Edits to an antibody Fv against a helix-turn-helix domain-containing protein

The target is a helix-turn-helix domain-containing protein: MNAAPLSSPRLQRVLALLRDGRPHTTRDIVRRARVMAVNACVAELRVHGAVIHCRARRVNGARRYYYTMLKEPKDG

The starting Fv, with heavy (H:) and light (L:) chains each numbered sequentially: VH: QVQLVQSGAEVKKPGASVKVSCKASGYTFLEYTIHWVRQAPGQGLEWMGRIEPIFGETKYAPRLQDRVTMTRDTSTSTVYMELSSLRSEDTAVYYCARGFGVYDTYWGQGTTVTVSS VL: DVVMTQSPLSLPVTLGQPASISCKSSQSLEIFPDYDFLNWFQQRPGQSPRRLIYWASNQDSGVPDRFSGSGSGTDFTLKISRVEAEDVGVYYCMQNLEEHYTFGQGTRLEIK

Predicted starting complex, target first:
Amino acid sequence: MNAAPLSSPRLQRVLALLRDGRPHTTRDIVRRARVMAVNACVAELRVHGAVIHCRARRVNGARRYYYTMLKEPKDG
Amino acid sequence: QVQLVQSGAEVKKPGASVKVSCKASGYTFLEYTIHWVRQAPGQGLEWMGRIEPIFGETKYAPRLQDRVTMTRDTSTSTVYMELSSLRSEDTAVYYCARGFGVYDTYWGQGTTVTVSS
Amino acid sequence: DVVMTQSPLSLPVTLGQPASISCKSSQSLEIFPDYDFLNWFQQRPGQSPRRLIYWASNQDSGVPDRFSGSGSGTDFTLKISRVEAEDVGVYYCMQNLEEHYTFGQGTRLEIK
Repeated sequence: MNAAPLSSPRLQRVLALLRDGRPHTTRDIVRRARVMAVNACVAELRVHGAVIHCRARRVNGARRYYYTMLKEPKDG
Repeated sequence: QVQLVQSGAEVKKPGASVKVSCKASGYTFLEYTIHWVRQAPGQGLEWMGRIEPIFGETKYAPRLQDRVTMTRDTSTSTVYMELSSLRSEDTAVYYCARGFGVYDTYWGQGTTVTVSS
Repeated sequence: DVVMTQSPLSLPVTLGQPASISCKSSQSLEIFPDYDFLNWFQQRPGQSPRRLIYWASNQDSGVPDRFSGSGSGTDFTLKISRVEAEDVGVYYCMQNLEEHYTFGQGTRLEIK
């Protein structure tokens, strides 16, 4: 799978948010990193060597998906 | 080397405002969030808030939300924290920090703000 | 708000002996197994804080091996296997699960 360069502005925005190591919902990433396709951005960051967990948790009866970066991508 | 260099000590009267600067160097400023943490004399650490440099988005501790404003100047790689309506209990050392993530942490040297009549 | 409660608040220790600091959170800090959003900081006298431990048990770079973190959920412990003179200072736990980051009250470690 081909990924945009790590220098891509949208990948850098998602990276900057996720590198805080906190769990972020899909909605949080859309709002704060201003990207449309979170799954694609995460997949591209993983191609660059990032370790990003995605886990569902049930909160107040609703399923929520959380992304957490465990390791930064390699230099691009 | 990553450095966060803060502005000098301030003495203020109750009711005034203070604006503390934190100049970042040694890394790409837009890539990392800056946090502000304060410490009253003999007391613990209190998180005040953070600013994301790309869009200037902020989050503040609820106790301070009505009085704190954080801004940044991307052209000088500098963040600012302004606290208004100062009270004696705002006397503290104020730190900026690039930390709390999957990357190395760095703290400014601290800025002492003294609020006295 | 997530309330972080440390004990003891004052910890006198003999040089070369172990030390142990407890931190309890008002809610679970665990999102997935083995990932608890709990950090430990050290502040030596007159210095800025520095991070020692993240994710409850992971050492930050440059931190001596005598520092270790353990625990999960709501109960966490920082241990120093053999206290040295440079370990004097105040130790804080901090949660970063919720973006209103909150610290414990601090534990002052002193040499007897």

All structures and binding outcomes described here come from computation, and none has been measured.

Step 1. The starting design is the first reference. H:Y103R replaces a CDR-H3 tyrosine that rests against target Arg19. In silico, the edit should leave affinity about where it is, so it is not kept. H:Arg103 finds no stable partner, while L:Phe32 picks up target Tyr66 and L:Glu99 stops packing against target Arg22. The tyrosine's contact seems either dispensable or offset elsewhere.

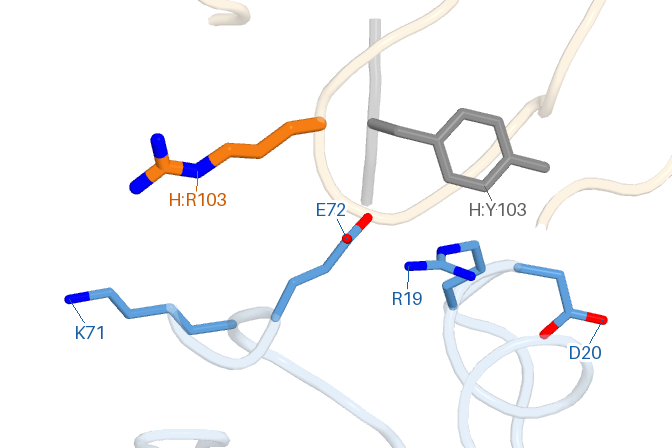
H:Y103R, with the old side chain in gray, the new one in orange, and target Arg19, Asp20, Lys71 and Glu72 in blue. Here and below, any dashes link polar atoms that lie close in one sampled model; the discussion ignores those that don't recur across predictions.

Step 2. H:F55D puts aspartate in place of a CDR-H2 phenylalanine lying against target Arg13 and Arg34. The variant is predicted to bind far less avidly than the reference and is dropped. It cannot be placed reliably on the target, so its contacts are unknown. Arginine offers a hydrocarbon stem and a flat face as well as a charge, and these arginines probably suit a broad nonpolar partner better than a short acid.

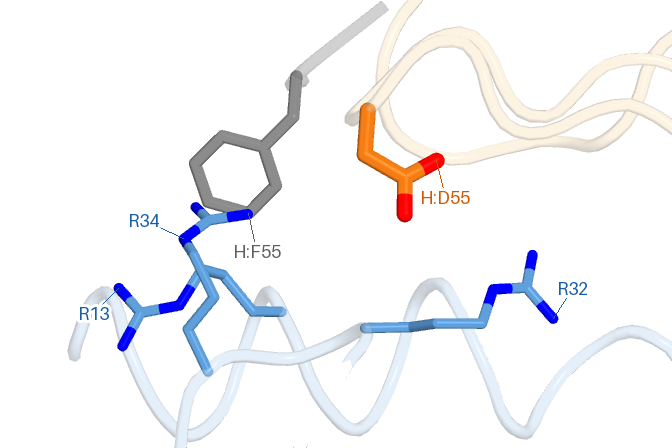
H:F55D with target Arg13, Arg32 and Arg34.

Step 3. L:Y35R + L:N96D + L:E98D alters CDR-L1 and CDR-L3. L:Tyr35 leans on target Leu70, L:Asn96 makes a backbone hydrogen bond to target Arg22, and L:Glu98 only grazes that arginine. The modelled variant associates less readily than the reference, which stands. L:Arg35 merely brushes the target, L:Asp96 keeps the bond and packs against Arg22, and L:Asp98 stays peripheral. The heavy chain gains contacts with target Asp20 and Arg32 but loses some with Arg13 and Arg19. Losing the ring over Leu70 may contribute, though no edit is isolated.

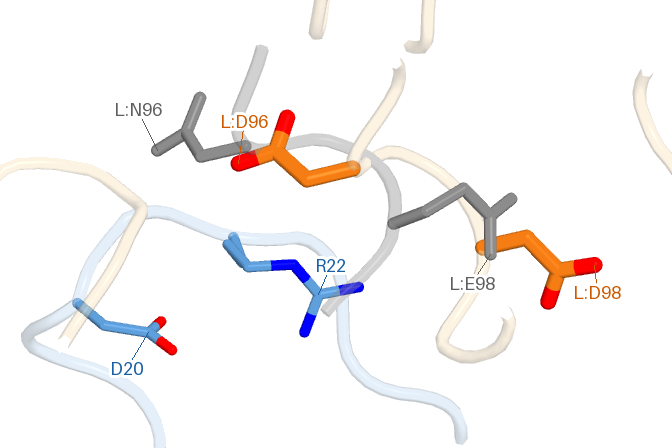
L:N96D + L:E98D with target Asp20 and Arg22.

Step 4. L:W55H + L:N96Y + L:L97D replaces the CDR-L2 tryptophan on target Leu70 and the CDR-L3 residues whose backbones bond to target Arg22. L:Leu97 also sits against target Pro23. Carrying these edits, the binder is predicted to be severely impaired relative to the reference, and none is kept. No dependable binding arrangement emerges. Lost nonpolar surface or crowding near Arg22 could be responsible, but the effects cannot be separated.

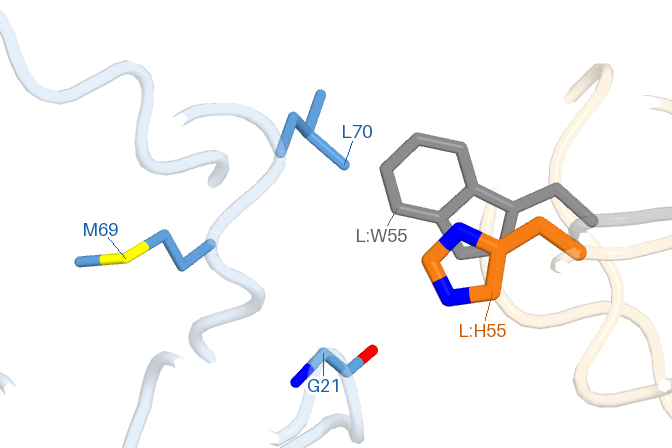
L:W55H, with the variant overlaid on the earlier design's pose, beside target Gly21, Met69 and Leu70.

Step 5. H:V102K changes a CDR-H3 valine that touches target Arg19, Met69 and Glu72 and shares a main-chain hydrogen bond with Arg19. Computed affinity shows no real departure from the reference, so valine stays. H:Lys102 bonds to the backbone of target Asp20 instead and lies against Leu70, while H:Tyr103 engages target Glu72. The loop appears able to trade one set of contacts for another of similar worth.

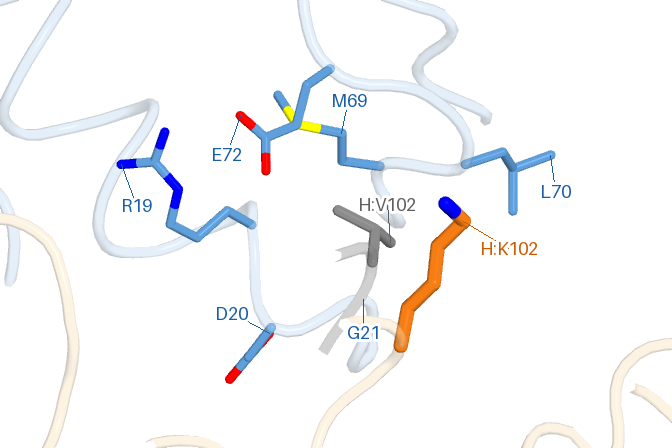
H:V102K with target Arg19, Asp20, Met69, Leu70 and Glu72.

Step 6. L:L97H swaps out the leucine that covers target Pro23 and bonds through its backbone to target Arg22. In silico, this should lower affinity, and the reference is retained. L:His97 preserves the backbone bond but loses the proline. A new salt bridge from L:Glu99 to Arg22 apparently fails to compensate, which suggests that nonpolar contact with Pro23 matters.

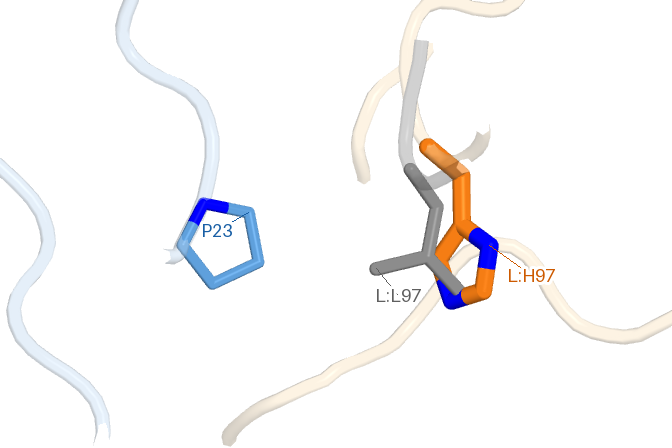
L:L97H beside target Pro23.

Step 7. H:F55L substitutes leucine for the ring on target Arg13 and Arg34. The variant is expected to bind about as well as the reference and is not carried forward. H:Leu55 still reaches both arginines. Elsewhere, the heavy chain adds contacts with target Gln12, Leu70 and Glu72, while H:Glu52 loses its salt bridge to target Arg32. In this background, leucine seems to supply the nonpolar surface that aspartate lacks.

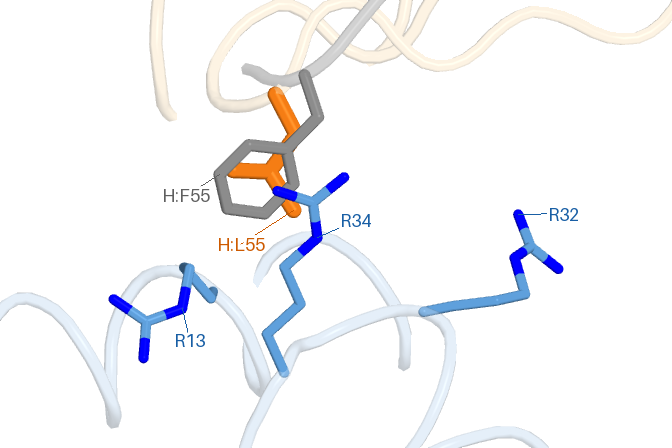
H:F55L with target Arg13, Arg32 and Arg34.

Step 8. H:I54L moves the branch point of a CDR-H2 side chain resting on target Arg13. In the model, the variant associates about as readily as the reference, which remains in place. H:Leu54 meets the same arginine and no other contacts change, so either shape probably serves.

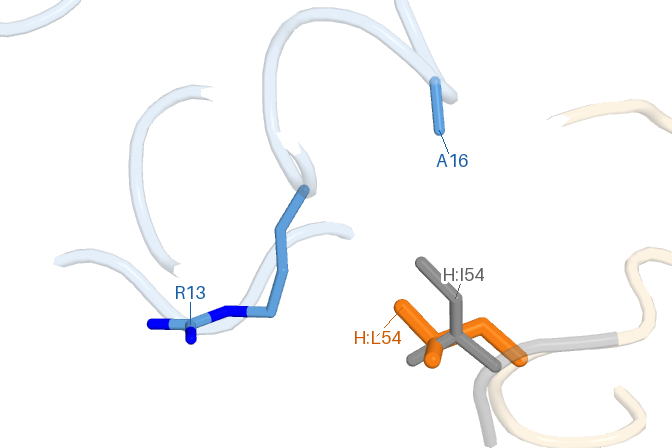
H:I54L with target Arg13 and Ala16.

Step 9. H:F100V shrinks a CDR-H3 residue that only skims target Asp20. With this edit, the binder is essentially unchanged from the reference in predicted binding, and phenylalanine stays. H:Val100 has no lasting target contact, and H:Val102 lets go of target Arg19 and Met69. The contacts do not explain why those losses cost so little.

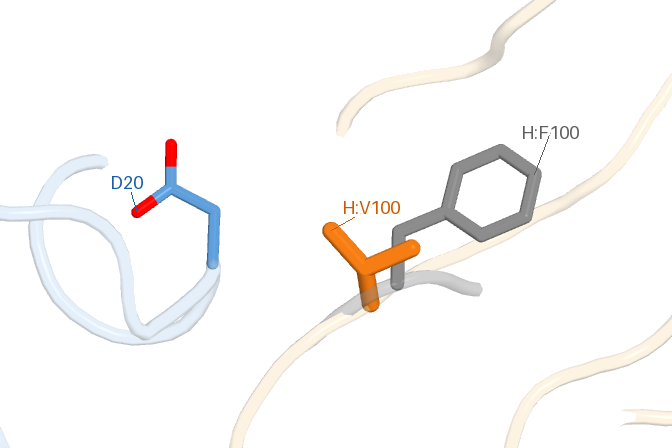
H:F100V beside target Asp20.

Step 10. L:N96E lengthens and charges a residue whose backbone bonds to target Arg22. Predicted affinity shows a steep decline from the reference, and the edit is discarded. The complex is too uncertain for contacts to be read. Every variant replacing this asparagine, whether with aspartate, tyrosine or glutamate, fares worse, although only this one isolates the position. Its small, neutral side chain may help hold CDR-L3 in shape for Arg22.

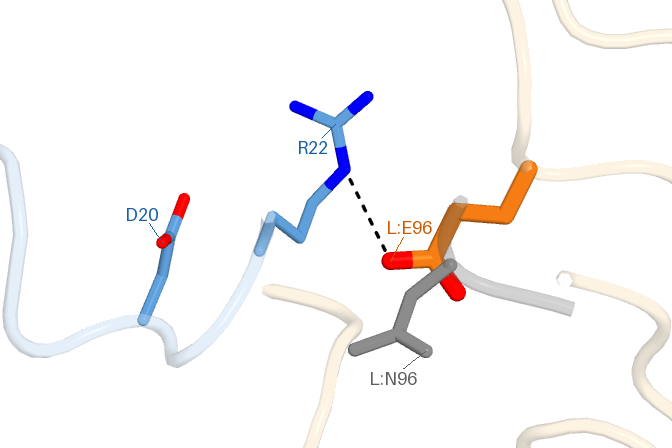
L:N96E with target Asp20 and Arg22.

Step 11. L:Y35F removes the hydroxyl from the tyrosine on target Leu70. In silico, the edit should not appreciably alter affinity, so the reference stands. L:Phe35 keeps Leu70 and adds target His53, and L:Phe32 reaches target Tyr66. The ring, more than the hydroxyl, seems to be the useful part.

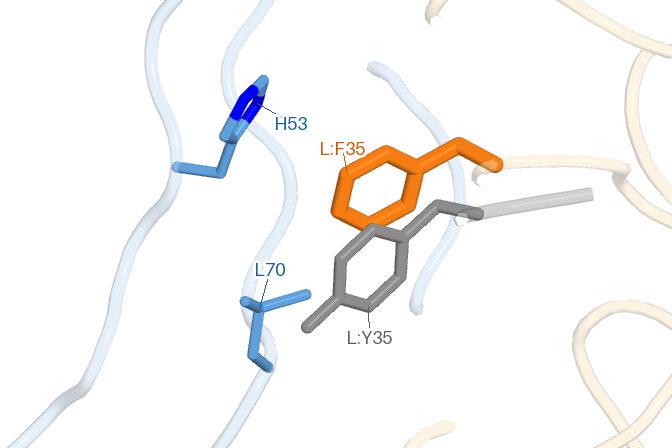
L:Y35F with target His53 and Leu70.

Step 12. L:Y35K gives the same position over target Leu70 a flexible, positively charged side chain. The variant is predicted to bind less avidly than the reference and is set aside. L:Lys35 makes only glancing contact with Leu70, much like the arginine of step 3. Taken with the tolerated phenylalanine, this suggests that the nonpolar leucine prefers an aromatic face to a cation.

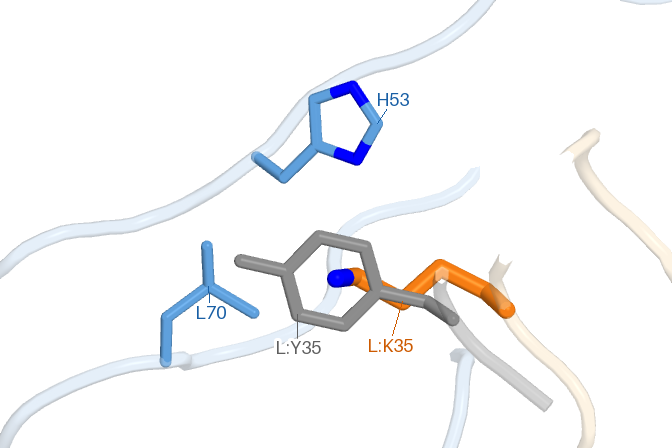
L:Y35K with target His53 and Leu70.

Step 13. L:I31W enlarges a CDR-L1 isoleucine that touches target Pro23. The modelled variant associates more readily than the reference and becomes the new reference. L:Trp31 retains Pro23, extends to target Arg55, Arg57 and Tyr66, and makes a backbone hydrogen bond to Arg55, while L:Phe37 loses target Thr68. The broad indole probably helps by covering arginine and aromatic surface beyond the reach of isoleucine.

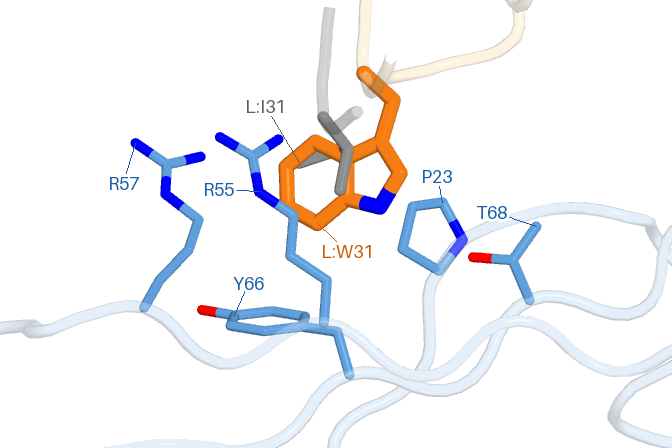
L:I31W with target Pro23, Arg55, Arg57, Tyr66 and Thr68.

Step 14. H:F55L again replaces the phenylalanine on target Arg13 and Arg34, now with L:Trp31 present. Carrying this edit, the binder is impaired in predicted binding relative to the reference, so phenylalanine is retained. H:Leu55 holds Arg34 but loses Arg13, though H:Glu57 gains a salt bridge to target Arg32. The contrast with step 7 suggests that leucine suffices only when it spans both arginines. An edit that is neutral in one background need not be neutral in another.

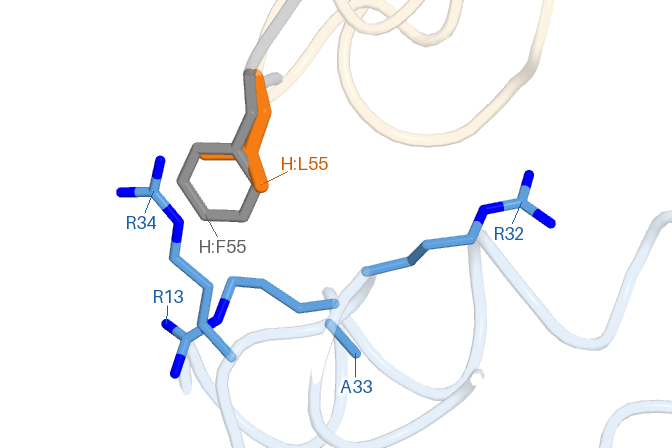
H:F55L with target Arg13, Arg32, Ala33 and Arg34.

Step 15. H:Y32E + H:E57W + L:L97M changes residues lying against target Arg19, Arg32 and Pro23, respectively. Computed affinity declines from the reference, and the set is dropped. H:Glu32 forms a salt bridge with Arg19, and H:Trp57 rests on Arg32 and bonds to its backbone. However, H:Glu31 loses its backbone bond to Arg19, and L:Met97 keeps its bond to target Arg22 but leaves Pro23. That last loss echoes step 6 and may contribute, though no single edit can be blamed.

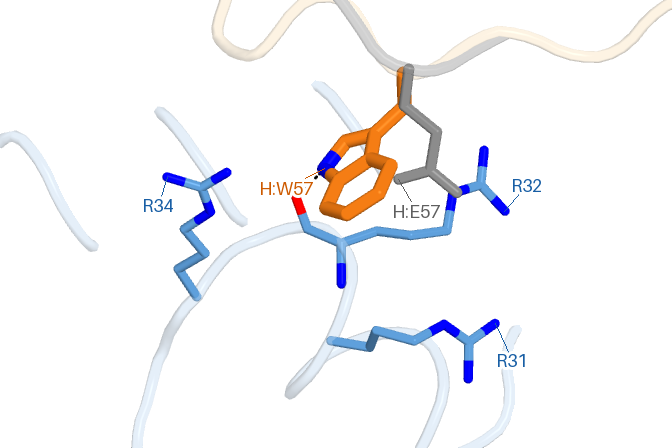
H:E57W with target Arg31, Arg32 and Arg34.

Step 16. H:E31Y replaces a CDR-H1 glutamate that engages the target through a backbone hydrogen bond to Arg19. In silico, the edit should raise affinity, and it joins L:I31W in the reference. H:Tyr31 keeps the bond and also settles against Gln12 and Ala16 on a target helix. The likely benefit is added packing from a side chain that previously offered little, with no contact sacrificed.

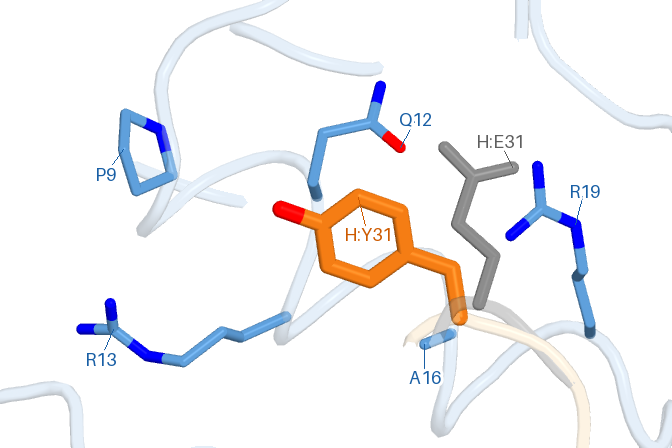
H:E31Y with target Pro9, Gln12, Arg13, Ala16 and Arg19.

Step 17. H:I54L + L:F32V + L:F37L alters CDR-H2 and CDR-L1. In the reference, H:Ile54 meets target Arg13, L:Phe32 covers target His53, Thr68 and Leu70, and L:Phe37 lies along target Gly21, Arg22 and Pro23. The variant is predicted to associate more readily than the reference, and all three edits are kept. H:Leu54 and L:Val32 preserve their partners, whereas L:Leu37 only brushes Gly21 and Pro23. The contacts do not explain the gain. Smaller side chains might ease crowding around L:Trp31, but neither light-chain edit is tested alone, and the neutral result for H:I54L comes from another background.

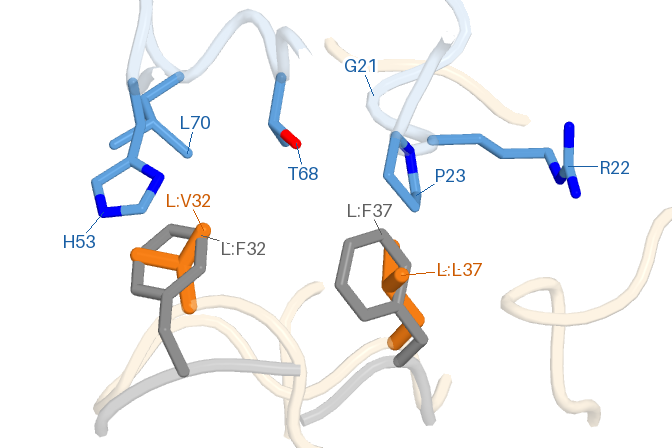
L:F32V + L:F37L with target Gly21, Arg22, Pro23, His53, Thr68 and Leu70.

The best design overall is that of step 17, carrying H:E31Y + H:I54L + L:I31W + L:F32V + L:F37L. It is predicted to bind far better than the starting Fv, and its interface is modelled with confidence.

Its sequence is: VH: QVQLVQSGAEVKKPGASVKVSCKASGYTFLYYTIHWVRQAPGQGLEWMGRIEPLFGETKYAPRLQDRVTMTRDTSTSTVYMELSSLRSEDTAVYYCARGFGVYDTYWGQGTTVTVSS VL: DVVMTQSPLSLPVTLGQPASISCKSSQSLEWVPDYDLLNWFQQRPGQSPRRLIYWASNQDSGVPDRFSGSGSGTDFTLKISRVEAEDVGVYYCMQNLEEHYTFGQGTRLEIK

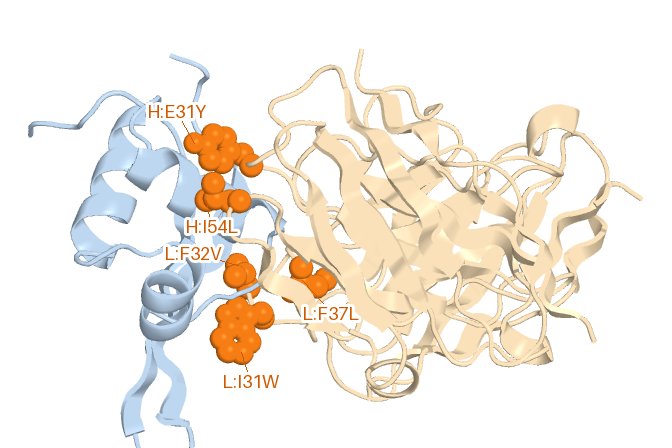
The whole final complex, with the target in pale blue, the binder in pale orange and the side chains that differ from the start as orange spheres.

The predictions favor aromatic and nonpolar cover on this arginine-rich target. The clearest gains come from large rings that keep an existing contact and reach further: L:Trp31 from target Pro23 to the strand residues Arg55, Arg57 and Tyr66, and H:Tyr31 from target Arg19 to Gln12 and Ala16. They also favor keeping H:Phe55 across target Arg13 and Arg34, a tyrosine or phenylalanine at L:35 over target Leu70, L:Leu97 on Pro23, and L:Asn96 with its backbone bonded to target Arg22. Smaller aliphatic residues at L:32 and L:37 are favored as a set with H:Leu54.

The final model also retains L:Trp55 on target Leu70, along with salt bridges from H:Glu52 and L:Glu99 to target Arg32 and from H:Glu57 to target Arg31, though no step isolates their worth. H:100, H:102 and H:103 each tolerate the one substitution tried, without benefit.

The predictions argue against putting charged residues at H:55 or L:35, replacing L:Asn96, or giving up the contact between L:97 and target Pro23. Above all, a nearby target arginine is not reason enough to add an acid: every variant that introduces aspartate or glutamate is predicted to bind worse than its reference.